Researcher: What is the target, and where does the binder sit on it?

Modeller: It is an IrrE N-terminal-like domain-containing protein, or possibly one domain of it. The binder, a nanobody, sits against two helical stretches and nearby loops. All structures and outcomes here come from computation, and no experiment supports them.

Researcher: The target sequence is: MITQEFIIDRRYWKVYVYYDVTSKNATEIVTKLHEIGLPRSYIASAYATLNSNKLNQGLTQTNNRYKTSVIVFTKTSNASQFINSFVHEIGHLSNHIAVTYNLDLNGEEVQYIAGDIAQQMFKRCHTLMCDYCREY

The starting nanobody, numbered sequentially rather than by an antibody scheme, is: EVKLVESGGGLVQPGGSLRLSCAASGSLSNLLIVGWYRQTPGKQRDLVADILSSGSAKYGDSVKGRFTISRDNTKNTVYLQMNSLKPEDTAVYYCYGITTSENDYWGQGTQVTVSS

Computed backbone of the complex, before any changes:
């Protein structure tokens, strides 16, 4: 499991990211979800998903009151599947931030937020975007 | 199947303390989240505190700093230490658990009354 945390400077939004997750990581991750104050049903559902050990799963959970999010990527079958999940979960996070700040979901600022998130995540996840690198 | 049984409720003066216990008939390790909700007449059940199997605890805003939840897996019991009790803490307190399979369980409730 690869981990990352960062702050989105424009919005002071705290982000925790977990990459290459398997069922053995489920307890650590749901502990973080509980610490950031998510509802019990969301935590139990996340645990069930993570404990299933299914490949190519992603989730993004946000507590907008604390401006804090957790993003999870389970183990992916290849780089293209990871990239698909990567774009998908970034889309969720940028929308969560946009709704919290009442931004135009069709506007440019949501897109810049998504780009900033991607740029920060790339620092840790770039090897998951390369099939050759994933094997070594 | 899990059964949750509360004990320790009663009448107490303002500023006093009580300790609630919730005994699980099944293994507590099957409960991902265990905790306490309270209900006053005519209102919905509100979160008081819950605790994750890892030991991470969460509290309702009105009880932070006064109440402490703890979990003893060897005794299959969850405790709620309630200090500096106020009349507004008067309610029926329910033990609650949710399993790793997303199944919910509720106790029967125990009355807590804070009155001079």
């Amino acid at each position: 499991m690869i981990t990352q945390e960062f702050i989105i400077d424009r919005r002071y939004w705290k982000v925790y990211v977990y990459y290459d997750v398997t069922s053995k990581n489920a307890t650590e991750i749901v502990t973080k979800l509980h610490e950031i104050g998510l509802p019990r049903s969301y935590i139990a559902s996340a645990y069930a998903t993570l404990n299933s050990n299914k490949l190519n799963q992603g989730l993004t959970q946000t507590n907008n009151r604390y401006k804090t999010s957790v993003i999870v990527f389970t183990k992916t079958s290849n780089a293209s599947q990871f990239i698909n999940s990567f774009v998908h979960e970034i889309g969720h996070l940028s929308n969560h931030i946009a709704v919290t700040y009442n931004l135009d979901l069709n506007g440019e600022e949501v897109q810049y937020i998504a780009g900033d998130i991607a740029q920060q995540m790339f620092k840790r996840c770039h090897t998951l975007m390369c099939d050759y690198c994933r094997e070594y | 199947e899990v059964k949750l049984v509360e004990s320790g409720g009663g009448l107490v003066q303002p500023g006093g303390s009580l300790r609630l216990s919730c005994a699980a008939s099944g293994s507590l390790s099957n409960l991902l989240i265990v905790g306490w909700y309270r209900q006053t007449p005519g209102k919905q059940r509100d979160l008081v505190a819950d605790i994750l199997s890892s030991g991470s605890a969460k509290y309702g805003d009105s009880v932070k700093g006064r109440f402490t939840i703890s979990r003893d897996n060897t005794k299959n019991t969850v405790y709620l230490q309630m200090n500096s009790l106020k009349p507004e803490d008067t309610a029926v307190y329910y033990c609650y658990g949710i399993t790793t399979s997303e199944n919910d369980y509720w106790g029967q409730g125990t009355q807590v009354t804070v009155s001079s």

How do they meet?

Modeller: The binder's CDR2 gathers around the target's Thr31 and His34, while CDR1 and CDR3 cover the helix around Ala44 and Tyr47. Between these patches, the target's Arg40 meets the binder's Ile33, Tyr37 and Tyr96. Each substitution is made on the running best and compared with it.

Researcher: Could L32V, in CDR1, weaken the interaction with the target?

Modeller: Yes, it likely weakens it greatly, so the starting design remains the running best. Leu32 rests against the target's Ile43, Ala44 and Tyr47, whereas valine reaches only the last two. The binder's Thr100 also leaves Tyr47, and its Glu102 shifts from Ala44 and Ser45 to Ser41. The shorter side chain seems to unsettle the packing along this helix.

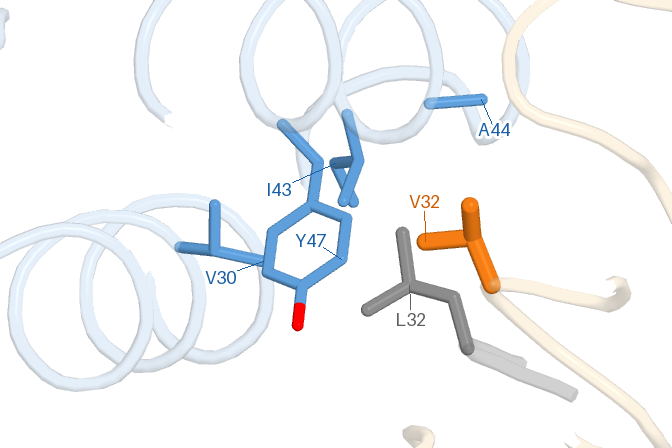
L32V beside the target's Ile43, Ala44 and Tyr47, with the old side chain gray, the new one orange and target residues blue. These views use one predicted model apiece and draw its polar contacts as dashes; the description keeps to bonds found in a majority of the models.

Researcher: Is the S56H variant, in CDR2, likely to gain or lose affinity?

Modeller: It is likely to gain affinity, and it becomes the running best. Ser56 makes backbone and side-chain hydrogen bonds with the target's His34. Histidine keeps one bond to His34 and lays its ring against Thr31, which may explain the gain. Elsewhere, the binder's Asp50 forms a salt bridge with Arg40, while its Tyr37 and Ser54 lose hydrogen bonds to Arg40 and Thr31, respectively.

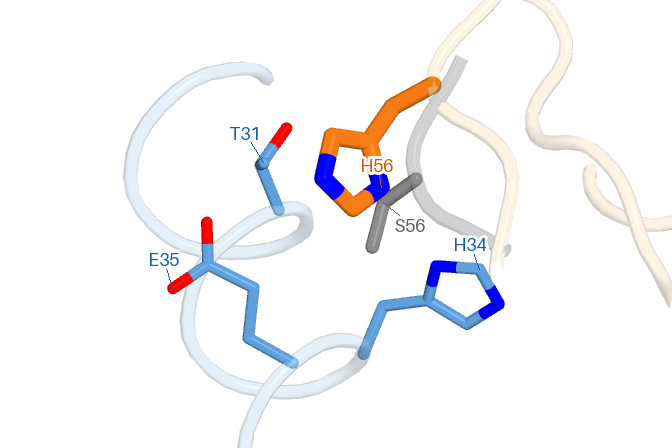
S56H with the target's Thr31, His34 and Glu35.

Researcher: Is K58R, also in CDR2, likely to hurt the interaction?

Modeller: No, it is predicted to help, and it joins S56H in the running best. Lys58 lies against the target's His34 and hydrogen-bonds to the backbone of Glu35. Arginine keeps the packing and bonds instead to His34 and the backbone of Leu38. Its flat guanidinium group offers several donors, which probably suits the meeting of helix and loop. The binder's Tyr37 and Tyr96 also regain hydrogen bonds to Arg40, though Asp50 loses its salt bridge.

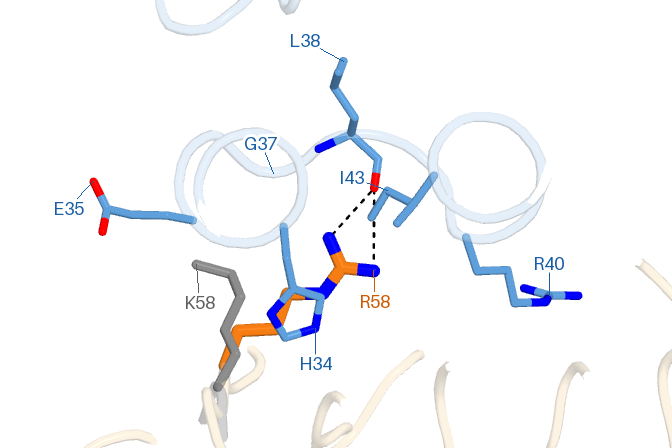
K58R near the target's His34, Glu35, Leu38 and Arg40.

Researcher: On this new background, would L32V disrupt binding?

Modeller: Yes, predicted binding is weaker, and Leu32 stays. Valine again holds the target's Ala44 and Tyr47 but misses Ile43. The binder's Tyr96 loses its hydrogen bond to Arg40, and its Glu102 leaves Ala44. New contacts, including a salt bridge from the binder's Asp104 to Arg40, apparently cannot compensate.

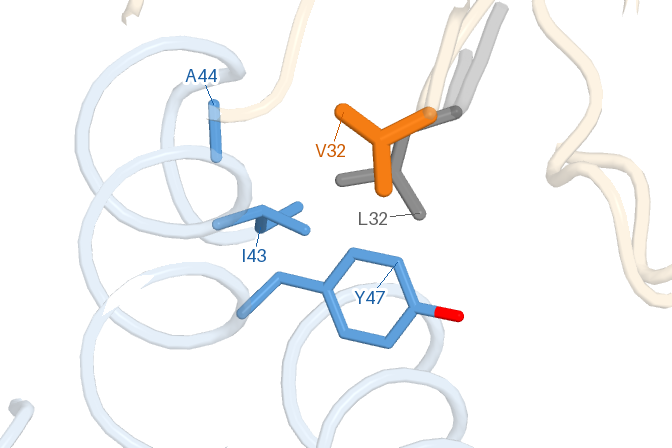
L32V with the target's Ile43, Ala44 and Tyr47.

Researcher: For D50E, in CDR2, which way does binding move, if at all?

Modeller: Downward: modelled binding deteriorates, so Asp50 is kept. Aspartate both hydrogen-bonds to the target's His34 and fits snugly against it, while glutamate keeps only the bond. Other CDR2 residues gain some packing, so the contacts explain this only partly. The extra methylene may make the same charge harder to place.

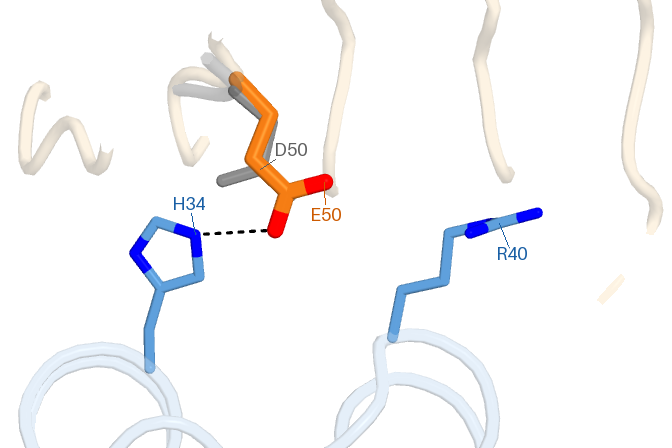
D50E with the target's His34 and Arg40.

Researcher: True or false: S54W, in CDR2, strengthens binding.

Modeller: True, predicted binding improves, and S54W is added to the running best. Ser54, by now bonded to the target's Thr31 again, offers only that hydrogen bond. Tryptophan also bonds to Thr31 and spreads across Thr27, Val30 and Tyr47, while the binder's Leu52 picks up Val30. The broad indole ring probably helps by covering nonpolar surface on both helices without sacrificing the polar contact.

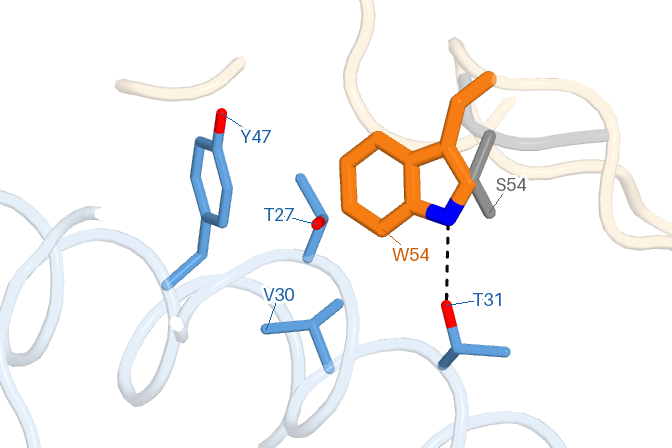
S54W among the target's Thr27, Val30, Thr31 and Tyr47.

Researcher: Could L52E, in the same loop, weaken the interaction?

Modeller: Yes, it is expected to weaken it sharply, and Leu52 stays. Leucine nestles against the target's Val30 and His34. Glutamate keeps His34 and adds a hydrogen bond to Thr31, but gives up Val30. A carboxylate is costly to take out of water, and one hydrogen bond probably cannot repay that cost along with the lost hydrophobic contact.

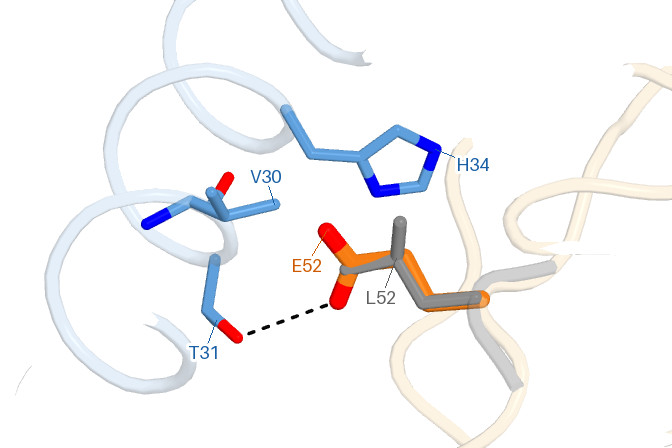
L52E with the target's Val30, Thr31 and His34.

Researcher: Does the I33M variant, in CDR1, stand to gain or lose affinity?

Modeller: Likely neither; affinity probably holds, and the running best keeps Ile33. Both hydrophobic side chains lean on the target's Arg40 and Ile43. Around Arg40, the binder trades the Tyr96 hydrogen bond for an Asp104 salt bridge and contact from Trp106, apparently an even exchange.

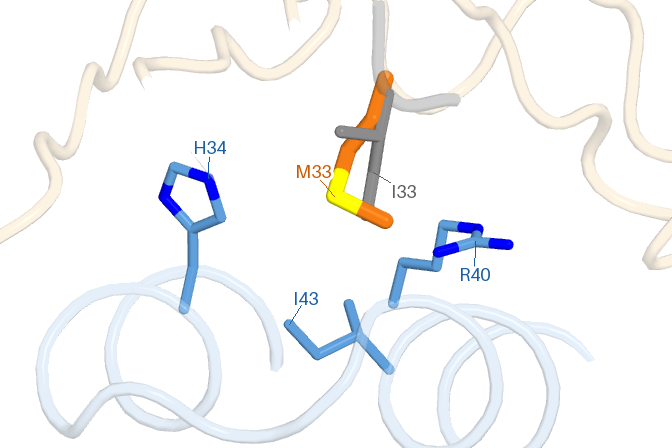
I33M near the target's His34, Arg40 and Ile43.

Researcher: Is D104E, in CDR3, likely to hurt the interaction?

Modeller: No, the interaction probably stays the same, and Asp104 is retained. Aspartate has no lasting target contact in the running best, whereas the longer glutamate forms a salt bridge with the target's Arg40. Water competes for exposed charges, which may be why the new pairing brings no clear benefit.

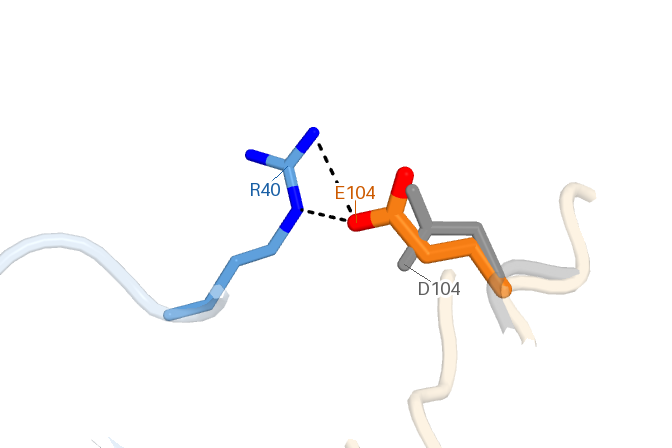
D104E with the target's Arg40.

Researcher: Would S101N, also in CDR3, disrupt binding?

Modeller: No, modelled binding looks undisturbed, and Ser101 stays. Neither small polar side chain engages the target consistently, so there seems to be little to gain or lose.

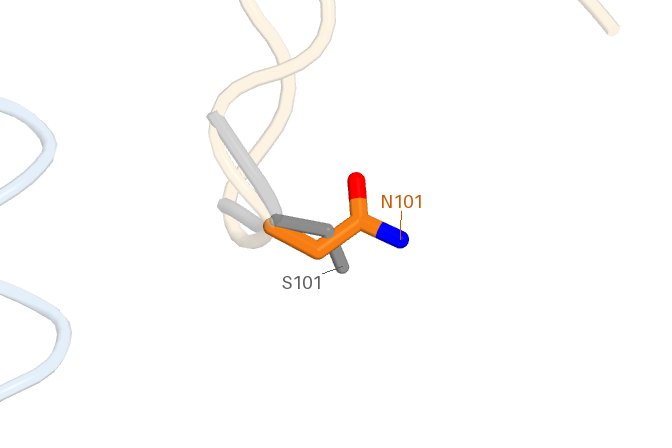
S101N, with no target residue close enough to be drawn.

Researcher: In which direction, if any, does the neighbouring T100G move binding?

Modeller: No real change is predicted, and the running best keeps Thr100. Threonine sits against the target's Tyr47, while glycine only grazes Ala44, Tyr47 and Ala48. Since removing the side chain costs so little, its contact is probably peripheral.

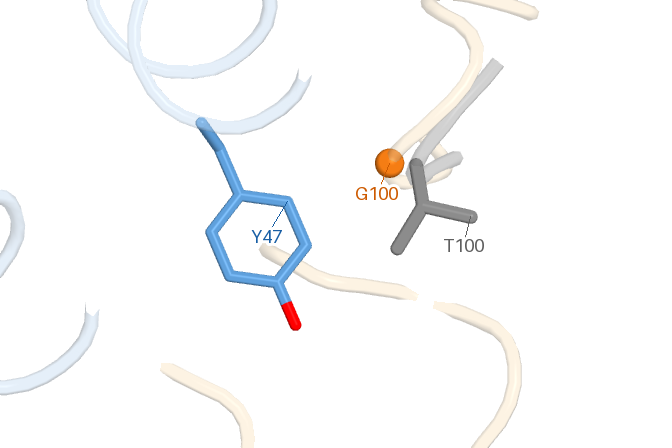
T100G beside the target's Tyr47.

Researcher: True or false: N30G, in CDR1, strengthens binding.

Modeller: False; predicted binding is essentially unchanged, so the binder keeps Asn30. Neither residue makes a persistent contact with the target, and the loop appears to tolerate glycine's extra flexibility.

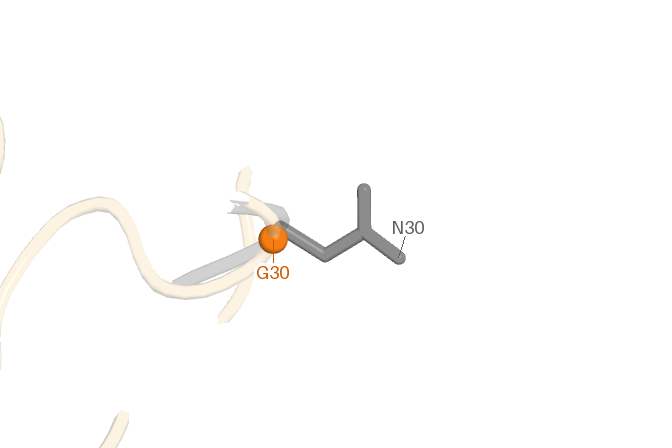
N30G, with no target residue near enough to show.

Researcher: Could H56L, in CDR2, weaken the interaction?

Modeller: Yes, it likely weakens it, and His56 remains. Histidine now touches the target's Thr31 and Glu35 and hydrogen-bonds to His34, while leucine keeps only Thr31. The binder's Asp50 and Leu52 also lose their packing against His34 and Val30, respectively. Serine supplies hydrogen bonding here and leucine supplies bulk, so histidine probably outdoes each by offering both.

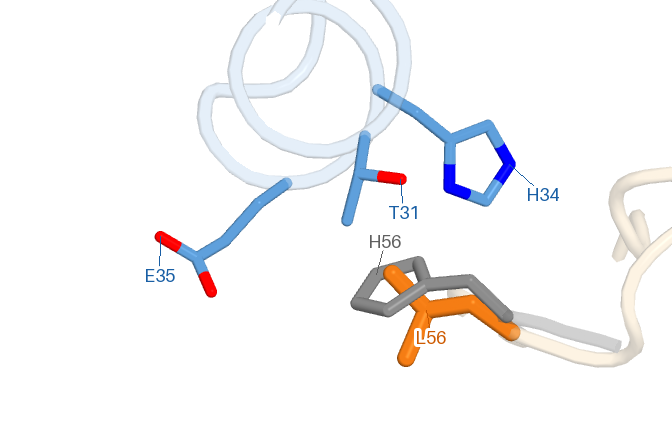
H56L with the target's Thr31, His34 and Glu35.

Researcher: Is the E102Q variant, in CDR3, likely to gain or lose affinity?

Modeller: Likely neither; affinity should hold, and Glu102 stays. Glutamate and glutamine are nearly the same shape, and both lie along the target's Ala44 and Ser45. The negative charge therefore seems dispensable.

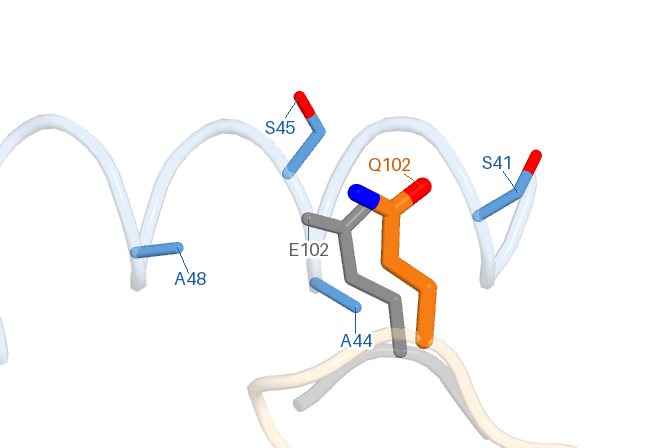
E102Q near the target's Ser41, Ala44, Ser45 and Ala48.

Researcher: Is L32R, in CDR1, likely to hurt the interaction?

Modeller: Yes, the prediction is far worse, and Leu32 is kept. In the running best, leucine rests on the target's Ala44 and Tyr47. The arginine variant cannot be placed reliably on the target, so its contacts are unknown. A long, charged side chain plausibly fits this nonpolar patch badly. Given the valine results too, both size and hydrophobicity seem to matter.

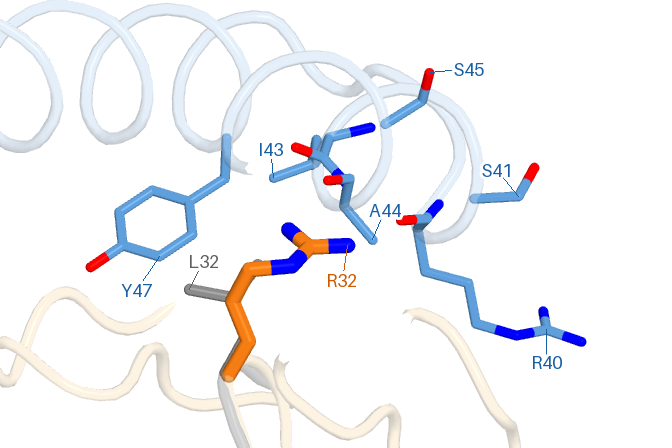
L32R laid onto the earlier design's pose, near the target's Arg40, Ile43, Ala44 and Tyr47.

Researcher: Which design comes out best overall?

Modeller: The one carrying S54W, S56H and K58R, all in CDR2. Its interface is confidently modelled, and it is predicted to bind far better than the start.

Its sequence is: EVKLVESGGGLVQPGGSLRLSCAASGSLSNLLIVGWYRQTPGKQRDLVADILSWGHARYGDSVKGRFTISRDNTKNTVYLQMNSLKPEDTAVYYCYGITTSENDYWGQGTQVTVSS

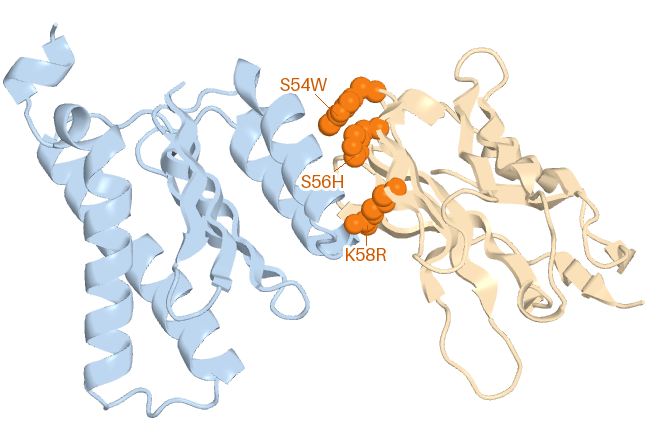
The whole final complex, with the target pale blue, the binder pale orange and the side chains that differ from the start as orange spheres.

Researcher: What does this target want from a binder?

Modeller: The predictions favor surrounding the target's His34 with side chains that both pack and hydrogen-bond: a short acid at binder position 50, histidine at 56 and arginine at 58. They also favor covering the nonpolar surface, with leucine at 52 against Val30, leucine at 32 against Ala44 and Tyr47, and tryptophan at 54 spanning both helices.

The target's Arg40 is held by the binder's Tyr37 and Tyr96, neither of them varied, and by position 33, where isoleucine and methionine serve about equally. The substitutions at binder positions 30, 100, 101, 102 and 104 make little predicted difference, even when one adds a salt bridge.

The predictions argue against arginine or the shorter valine at 32, an acid at 52, a longer acid at 50, and a purely hydrophobic side chain at 56.